Review of a minibinder against a Rhodobacterales antitoxin

The binder covers a mostly helical surface on the antitoxin component (TIGR02293 family) of a Rhodobacterales toxin-antitoxin system. This surface runs from the N-terminal helix, across a loop bearing a tryptophan, to the nonpolar face of a later helix, with charged residues along its margin.

Target sequence: MTSVFQLVDWIGAGIPQEAVFRLANRLSSPSRELFTQAFDVDPHASTLSKHTLQPFEGDALIRVACVLVRSTEIFGSEELAEEFMARKNMTLRDGRPILMAIQSCVGFSLVMDVLTRIETGVTP

Starting binder sequence: MSKEERIDRILEEAEEFGELLEYYVYIHAANDETYEAGREEMRRLLREGEEAFLAELDADDEVDEEARERLREIFEEQARMLDRLFDLFEPEN

Predicted starting complex, target first:
Amino acid sequence: MTSVFQLVDWIGAGIPQEAVFRLANRLSSPSRELFTQAFDVDPHASTLSKHTLQPFEGDALIRVACVLVRSTEIFGSEELAEEFMARKNMTLRDGRPILMAIQSCVGFSLVMDVLTRIETGVTP
Amino acid sequence: MSKEERIDRILEEAEEFGELLEYYVYIHAANDETYEAGREEMRRLLREGEEAFLAELDADDEVDEEARERLREIFEEQARMLDRLFDLFEPEN
């Protein structure tokens, strides 16, 4: 089993900034524009910068990636998942799921709850 | 500690193990030089982790097959999620 100290070393190394560019490249409009605006990412920026993300930035990146993976699983295609992620949602007080996931852990939890209710057929 | 409380703690620790491995994905998957090796190592860590947690679960004289199946389900879901996260960061040709 991987020791706790080994995992602490991984967390301390930080998530490379390249991860933001890679996720942005997997998204399509309008999700991509919403994502890059929220992370203040220049799509033409050089990848030669070897900076790592601040912890709060890494956490936000993880949240978006998880919502995308989970949405794709539930809706059956990345196209439908991105439509869900980018569209204002009444259950989320007209919040856009992708932005809610970026902005806070609470927003992320609300998005994941919506996805769980969709999967199980329970309406809000 | 009761048997059920011990089992619940082991299952909770298994879920936490998977959450910590998510950082491994982002640290290594975003680098073309480490992508394939990192993905292979993640699969190894999941496999070894499942084996270790199963051994801990079976440490008592009584085997609880329901608990064993629950543990396997946790690791199967973790493996599926982590593989899909690696797919998001797959290098372009």

At the start, binder helix 1 lies against target W10, I11, I15 and I62, while helix 2 touches target M1 and W10. Helix 3 covers target A65, L68 and V69 and makes polar contacts with target R22, R26 and E73.

Every structure and binding effect described here is computed rather than measured. Replacements are always in the binder, and each design is built on and compared with the reference, meaning the best design so far.

1. L88→F moves predicted binding downward. In helix 3, leucine rests against target A65, L68 and V69, and its backbone hydrogen-bonds to target R26. With phenylalanine the complex cannot be modelled reliably, so a poor fit of the ring is only a possibility. The starting design remains the reference.

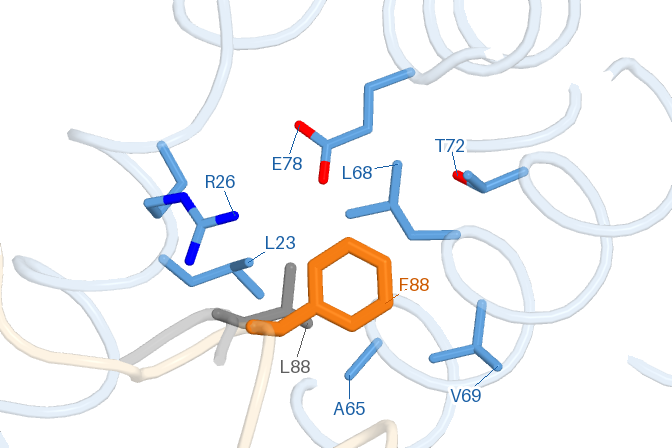
L88→F, with the old side chain in gray, the new one in orange and target residues, including R26, A65, L68 and V69, in blue. The close-ups each come from a single predicted structure, whose polar contacts are dashed; the description keeps to bonds found in a majority of the models.

2. For L88→Y, the call on predicted binding is neutral. Tyrosine keeps the backbone bond, lies against target R26, L68, V69 and E78, and hydrogen-bonds to target T72. It gives up target A65, and binder R84 loses its packing and salt bridge with target E73. Gains and losses may cancel, and the hydroxyl may explain why this ring is tolerated when phenylalanine is not. L88 stays.

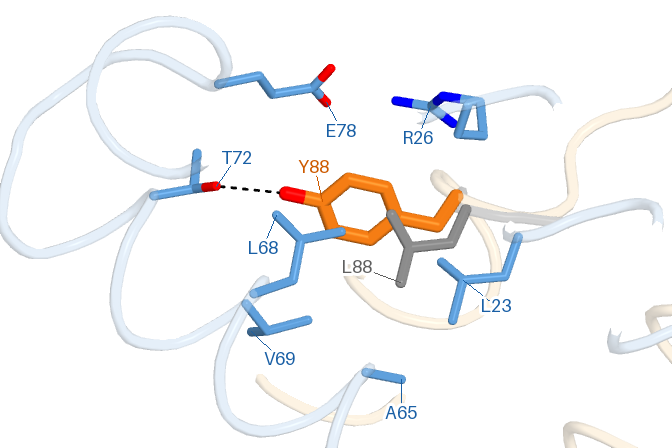
L88→Y among target R26, L68, V69, T72 and E78.

3. F17→I, I27→E and M81→F add up to a predicted improvement. In helix 1, I17 reaches target V4, where phenylalanine had no stable partner. E27 keeps the contact with target W10, adds G12 and G14, and hydrogen-bonds to the backbone of target A13 and G14, as suits a carboxylate beside exposed loop amides. In helix 3, F81 extends the methionine's contact with target V69 to C66. No single replacement can take the credit, and all three enter the new reference.

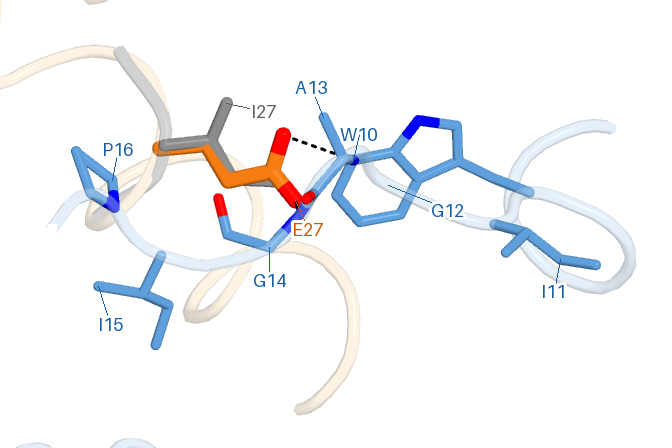
I27→E beside the target loop from W10 to P16.

4. Against the new reference, L88→F is predicted to be far worse. Leucine here touches target R26 as well as A65, L68 and V69, and phenylalanine again yields no dependable bound structure. The changes elsewhere do not rescue this replacement, and it is dropped.

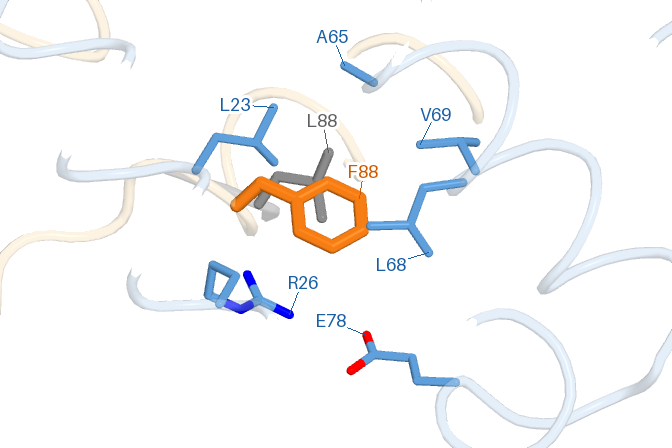
L88→F with target L23, R26, A65, L68 and V69.

5. L88→N is a large predicted regression from the reference. Asparagine is close to leucine in size, but its amide is probably a poor partner for nonpolar target A65, L68 and V69. No trustworthy model is available to confirm this, and leucine is retained.

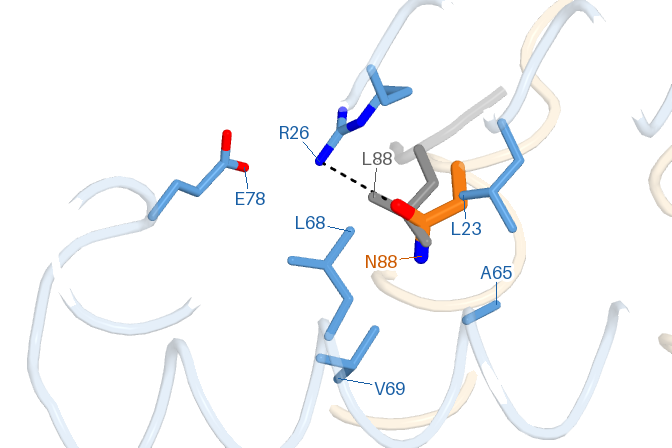
L88→N with target R26, A65, L68 and V69.

6. L20→V moves predicted binding in neither direction. Both side chains touch target V8 from helix 1. Binder L21 gains a contact with that valine too, while binder Y23 loses its packing against target I15 and binder F89 against target R22. The exchange appears even, and the reference keeps L20.

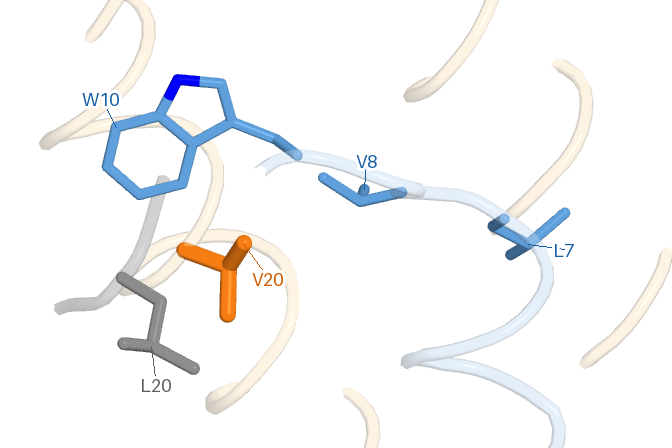
L20→V near target L7, V8 and W10.

7. For I17→L, R84→Y and F89→W, the computed verdict is strongly unfavorable. In the reference, I17 meets target V4, while in helix 3 R84 lies across target V69 and E73 and F89 against target A19 and R22. Bulkier rings might crowd helix 3, but the binder's placement is uncertain and the three effects cannot be separated. None is kept.

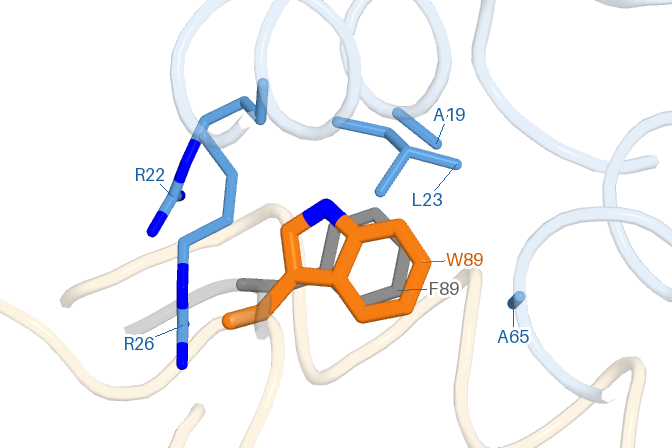
F89→W with target A19, R22, L23, R26 and A65.

8. R84→L, D87→P and E90→R amount to a major predicted setback. Leucine removes a positive charge beside target E73, and proline may distort helix 3 where the D87 backbone bonds to target R26. Loop residue E90 only grazes target R22, though arginine there would bring like charges together. With no reliable complex, these remain possible causes, and the reference stands.

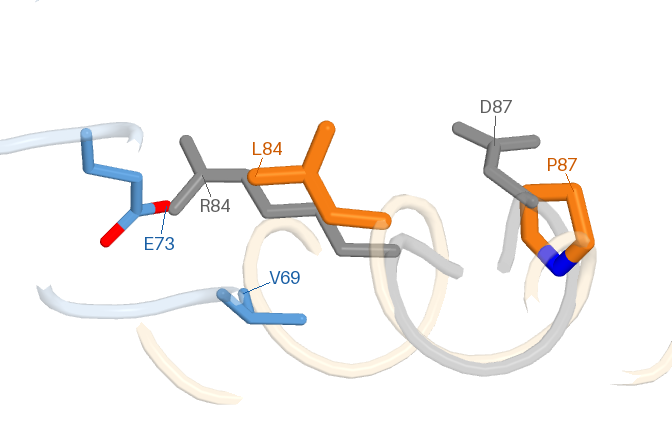
R84→L and D87→P with target V69 and E73.

9. Compared with the reference, the design with I17→V, E27→T and A29→E is predicted to bind far worse. Valine may fall short of target V4, and threonine may miss the target loop backbone that E27 bonds to. A29, also in helix 1, only brushes target R22. The new contacts cannot be established, nor the loss assigned to one replacement, and all are discarded.

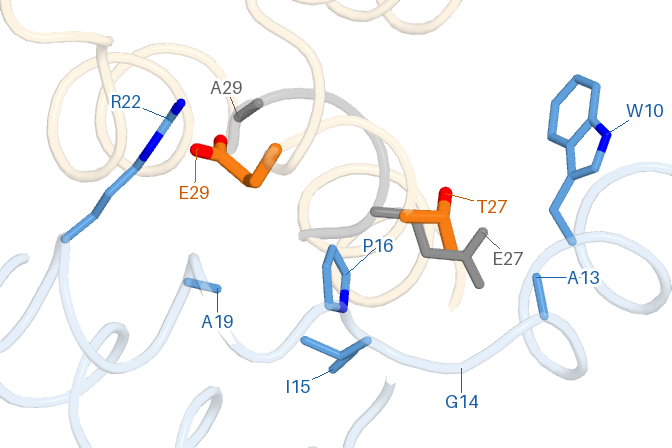
E27→T and A29→E with target W10, A13, G14 and R22.

10. E22→D registers as a predicted regression. This helix 1 glutamate has only marginal contact with target I62 and C66, and aspartate has it with C66 alone. The contacts hardly explain the result, though aspartate's lower helix propensity may contribute. E22 stays.

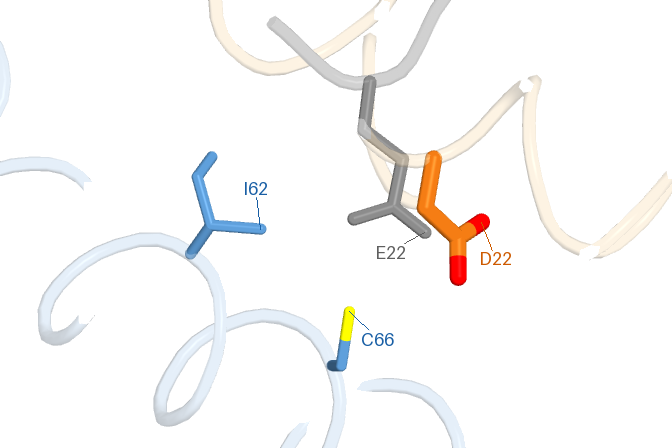
E22→D near target I62 and C66.

11. With Y26→H, E27→R and L45→I, predicted binding heads downward. In helix 1, H26 keeps target I15 and I62 but trades A65 for L61. R27 hydrogen-bonds to the backbone of target W10 instead of A13 and G14. In helix 2, I45 meets target W10, where leucine skimmed V4 and L7, and binder I17 loses target V4. The altered loop bonding is one plausible cost among several, and the reference is unchanged.

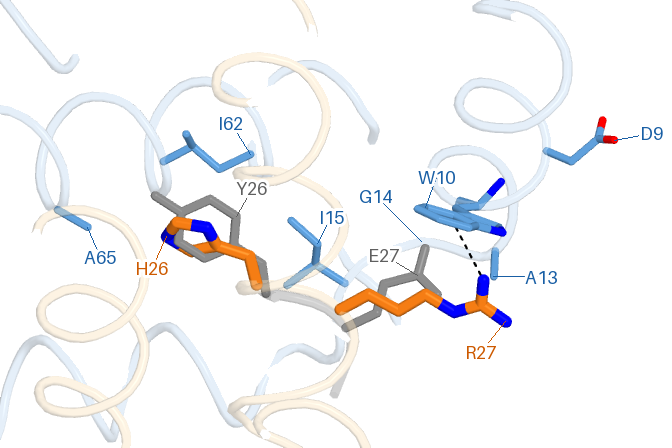
E27→R and Y26→H with target W10, A13, G14, I15 and I62.

12. The prediction for E77→R is unfavorable. Neither residue holds a lasting target contact from this helix 3 position. Elsewhere, binder E56 gains target M1, binder Y23 loses target I15, and binder E27 loses its bond to target A13. The effect may be indirect, perhaps through positive charge near target R70. E77 is retained.

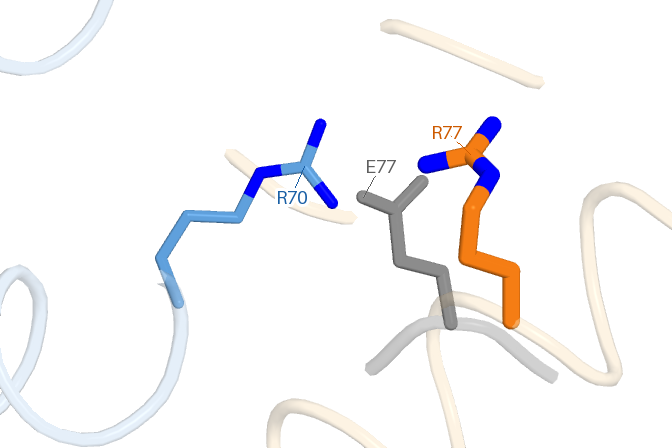
E77→R with target R70.

13. Y26→A is a large predicted improvement. Alanine still touches target I15 and I62 but gives up A65, which binder F89 picks up. Binder P91 takes over from F89 in packing against target R22, and binder E27 loses its bond to target G14. Removing the ring plausibly lets the binder's helices settle better around this nonpolar patch. This design becomes the reference.

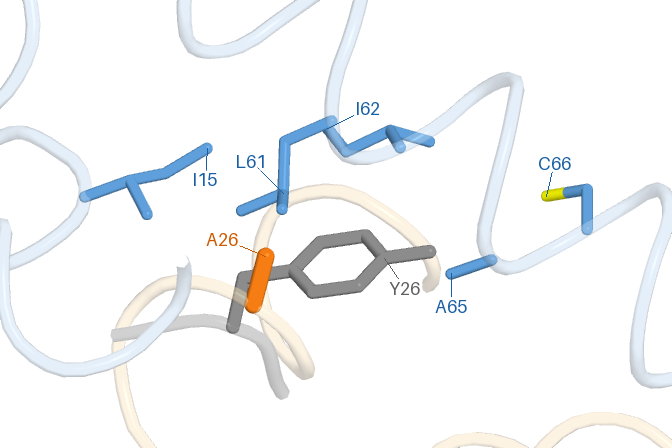
Y26→A with target I15, L61, I62, A65 and C66.

14. Set against that reference, L20→V, Y23→D and D87→E come out far worse in prediction. L20 has only glancing contacts, and D87 bonds to target R26 through its backbone, whereas Y23 in helix 1 covers target I11, I15 and I62. A carboxylate among those isoleucines is a likely liability, but it is not tested alone and no credible complex emerges. The set is rejected.

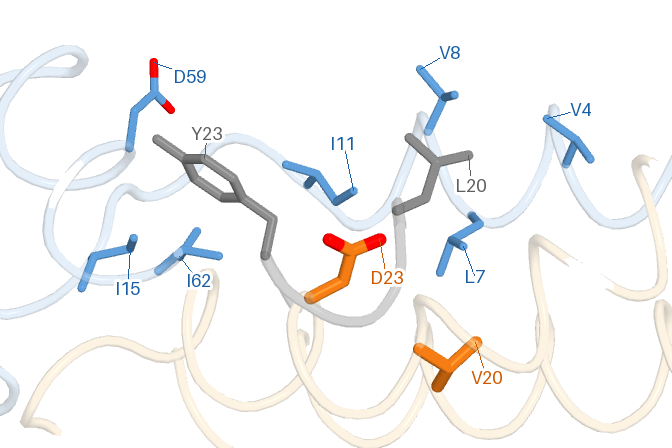
Y23→D and L20→V, laid onto the earlier design's pose, with target V8, I11, I15, D59 and I62.

15. A26→N marks a steep predicted regression from the reference. Alanine sits against target I15 and I62, while asparagine leaves the binding arrangement unresolved. Together with the gain from removing tyrosine, this suggests a preference for a small nonpolar side chain. A26 stays.

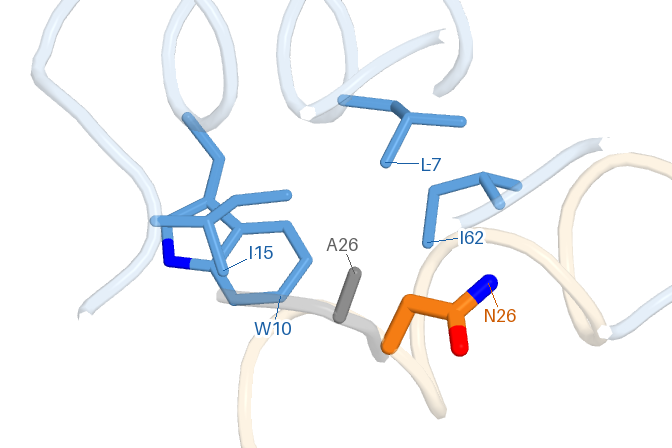
A26→N with target L7, W10, I15 and I62.

16. L20→V, alone on the current reference, moves predicted binding upward. Leucine only skims target V4, L7, V8 and I11, whereas valine settles against V8. Binder E56 also gains target M1, and binder E92 hydrogen-bonds to target N25. The same replacement is neutral in design 6, so its benefit appears to depend on alanine at binder position 26. V20 joins the reference.

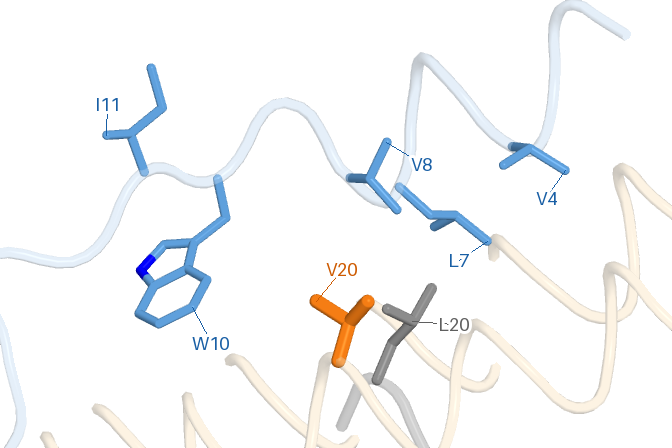
L20→V with target V4, L7, V8, W10 and I11.

17. For A52→K, the computed call is neutral. In helix 2, alanine scarcely reaches target S3, while lysine lies against target L7, presumably through its aliphatic stem. Binder R9, V20 and F53 gain target M1, V4 and T2 respectively, and binder E22 loses target I62. The added contacts bring no clear advantage, and A52 stays.

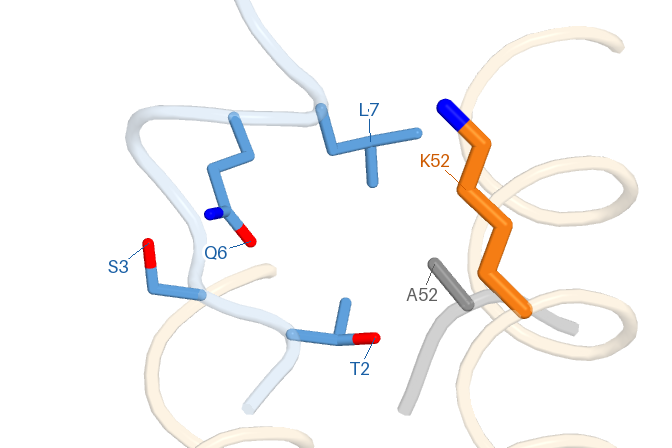
A52→K with target T2, S3, Q6 and L7.

The best design overall is design 16, which carries F17→I, L20→V, Y26→A, I27→E and M81→F. It is predicted to bind far better than the starting design, and its interface is modelled with confidence.

Final binder sequence: MSKEERIDRILEEAEEIGEVLEYYVAEHAANDETYEAGREEMRRLLREGEEAFLAELDADDEVDEEARERLREIFEEQARFLDRLFDLFEPEN

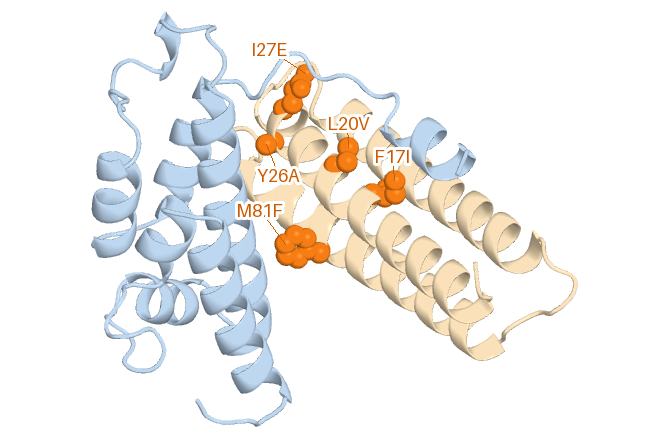
The final complex, with the target in pale blue, the binder in pale orange and side chains that differ from the start as orange spheres.

Along binder helix 1, the predictions favor compact nonpolar side chains: above all alanine at 26 against target I15 and I62 and, with that in place, valine at 20 against target V8. Binder Y23 covers the same isoleucines and hydrogen-bonds to target D59. Three further residues are favored as a group: I17 against target V4 and L7, E27 along the target loop from W10 to P16, and F81 over target C66 and V69.

In helix 3, the favored design keeps hydrophobic L85, L88 and F89 around target A65, with R84 paired to target E73. Backbone bonds hold target R22 and R26, and binder D32 adds a salt bridge to the former. The predictions argue against phenylalanine or asparagine at binder position 88, tyrosine or asparagine at 26, aspartate at 22 and arginine at 77. Aspartate at 23 and proline at 87 also deserve caution, although each appears only alongside other replacements.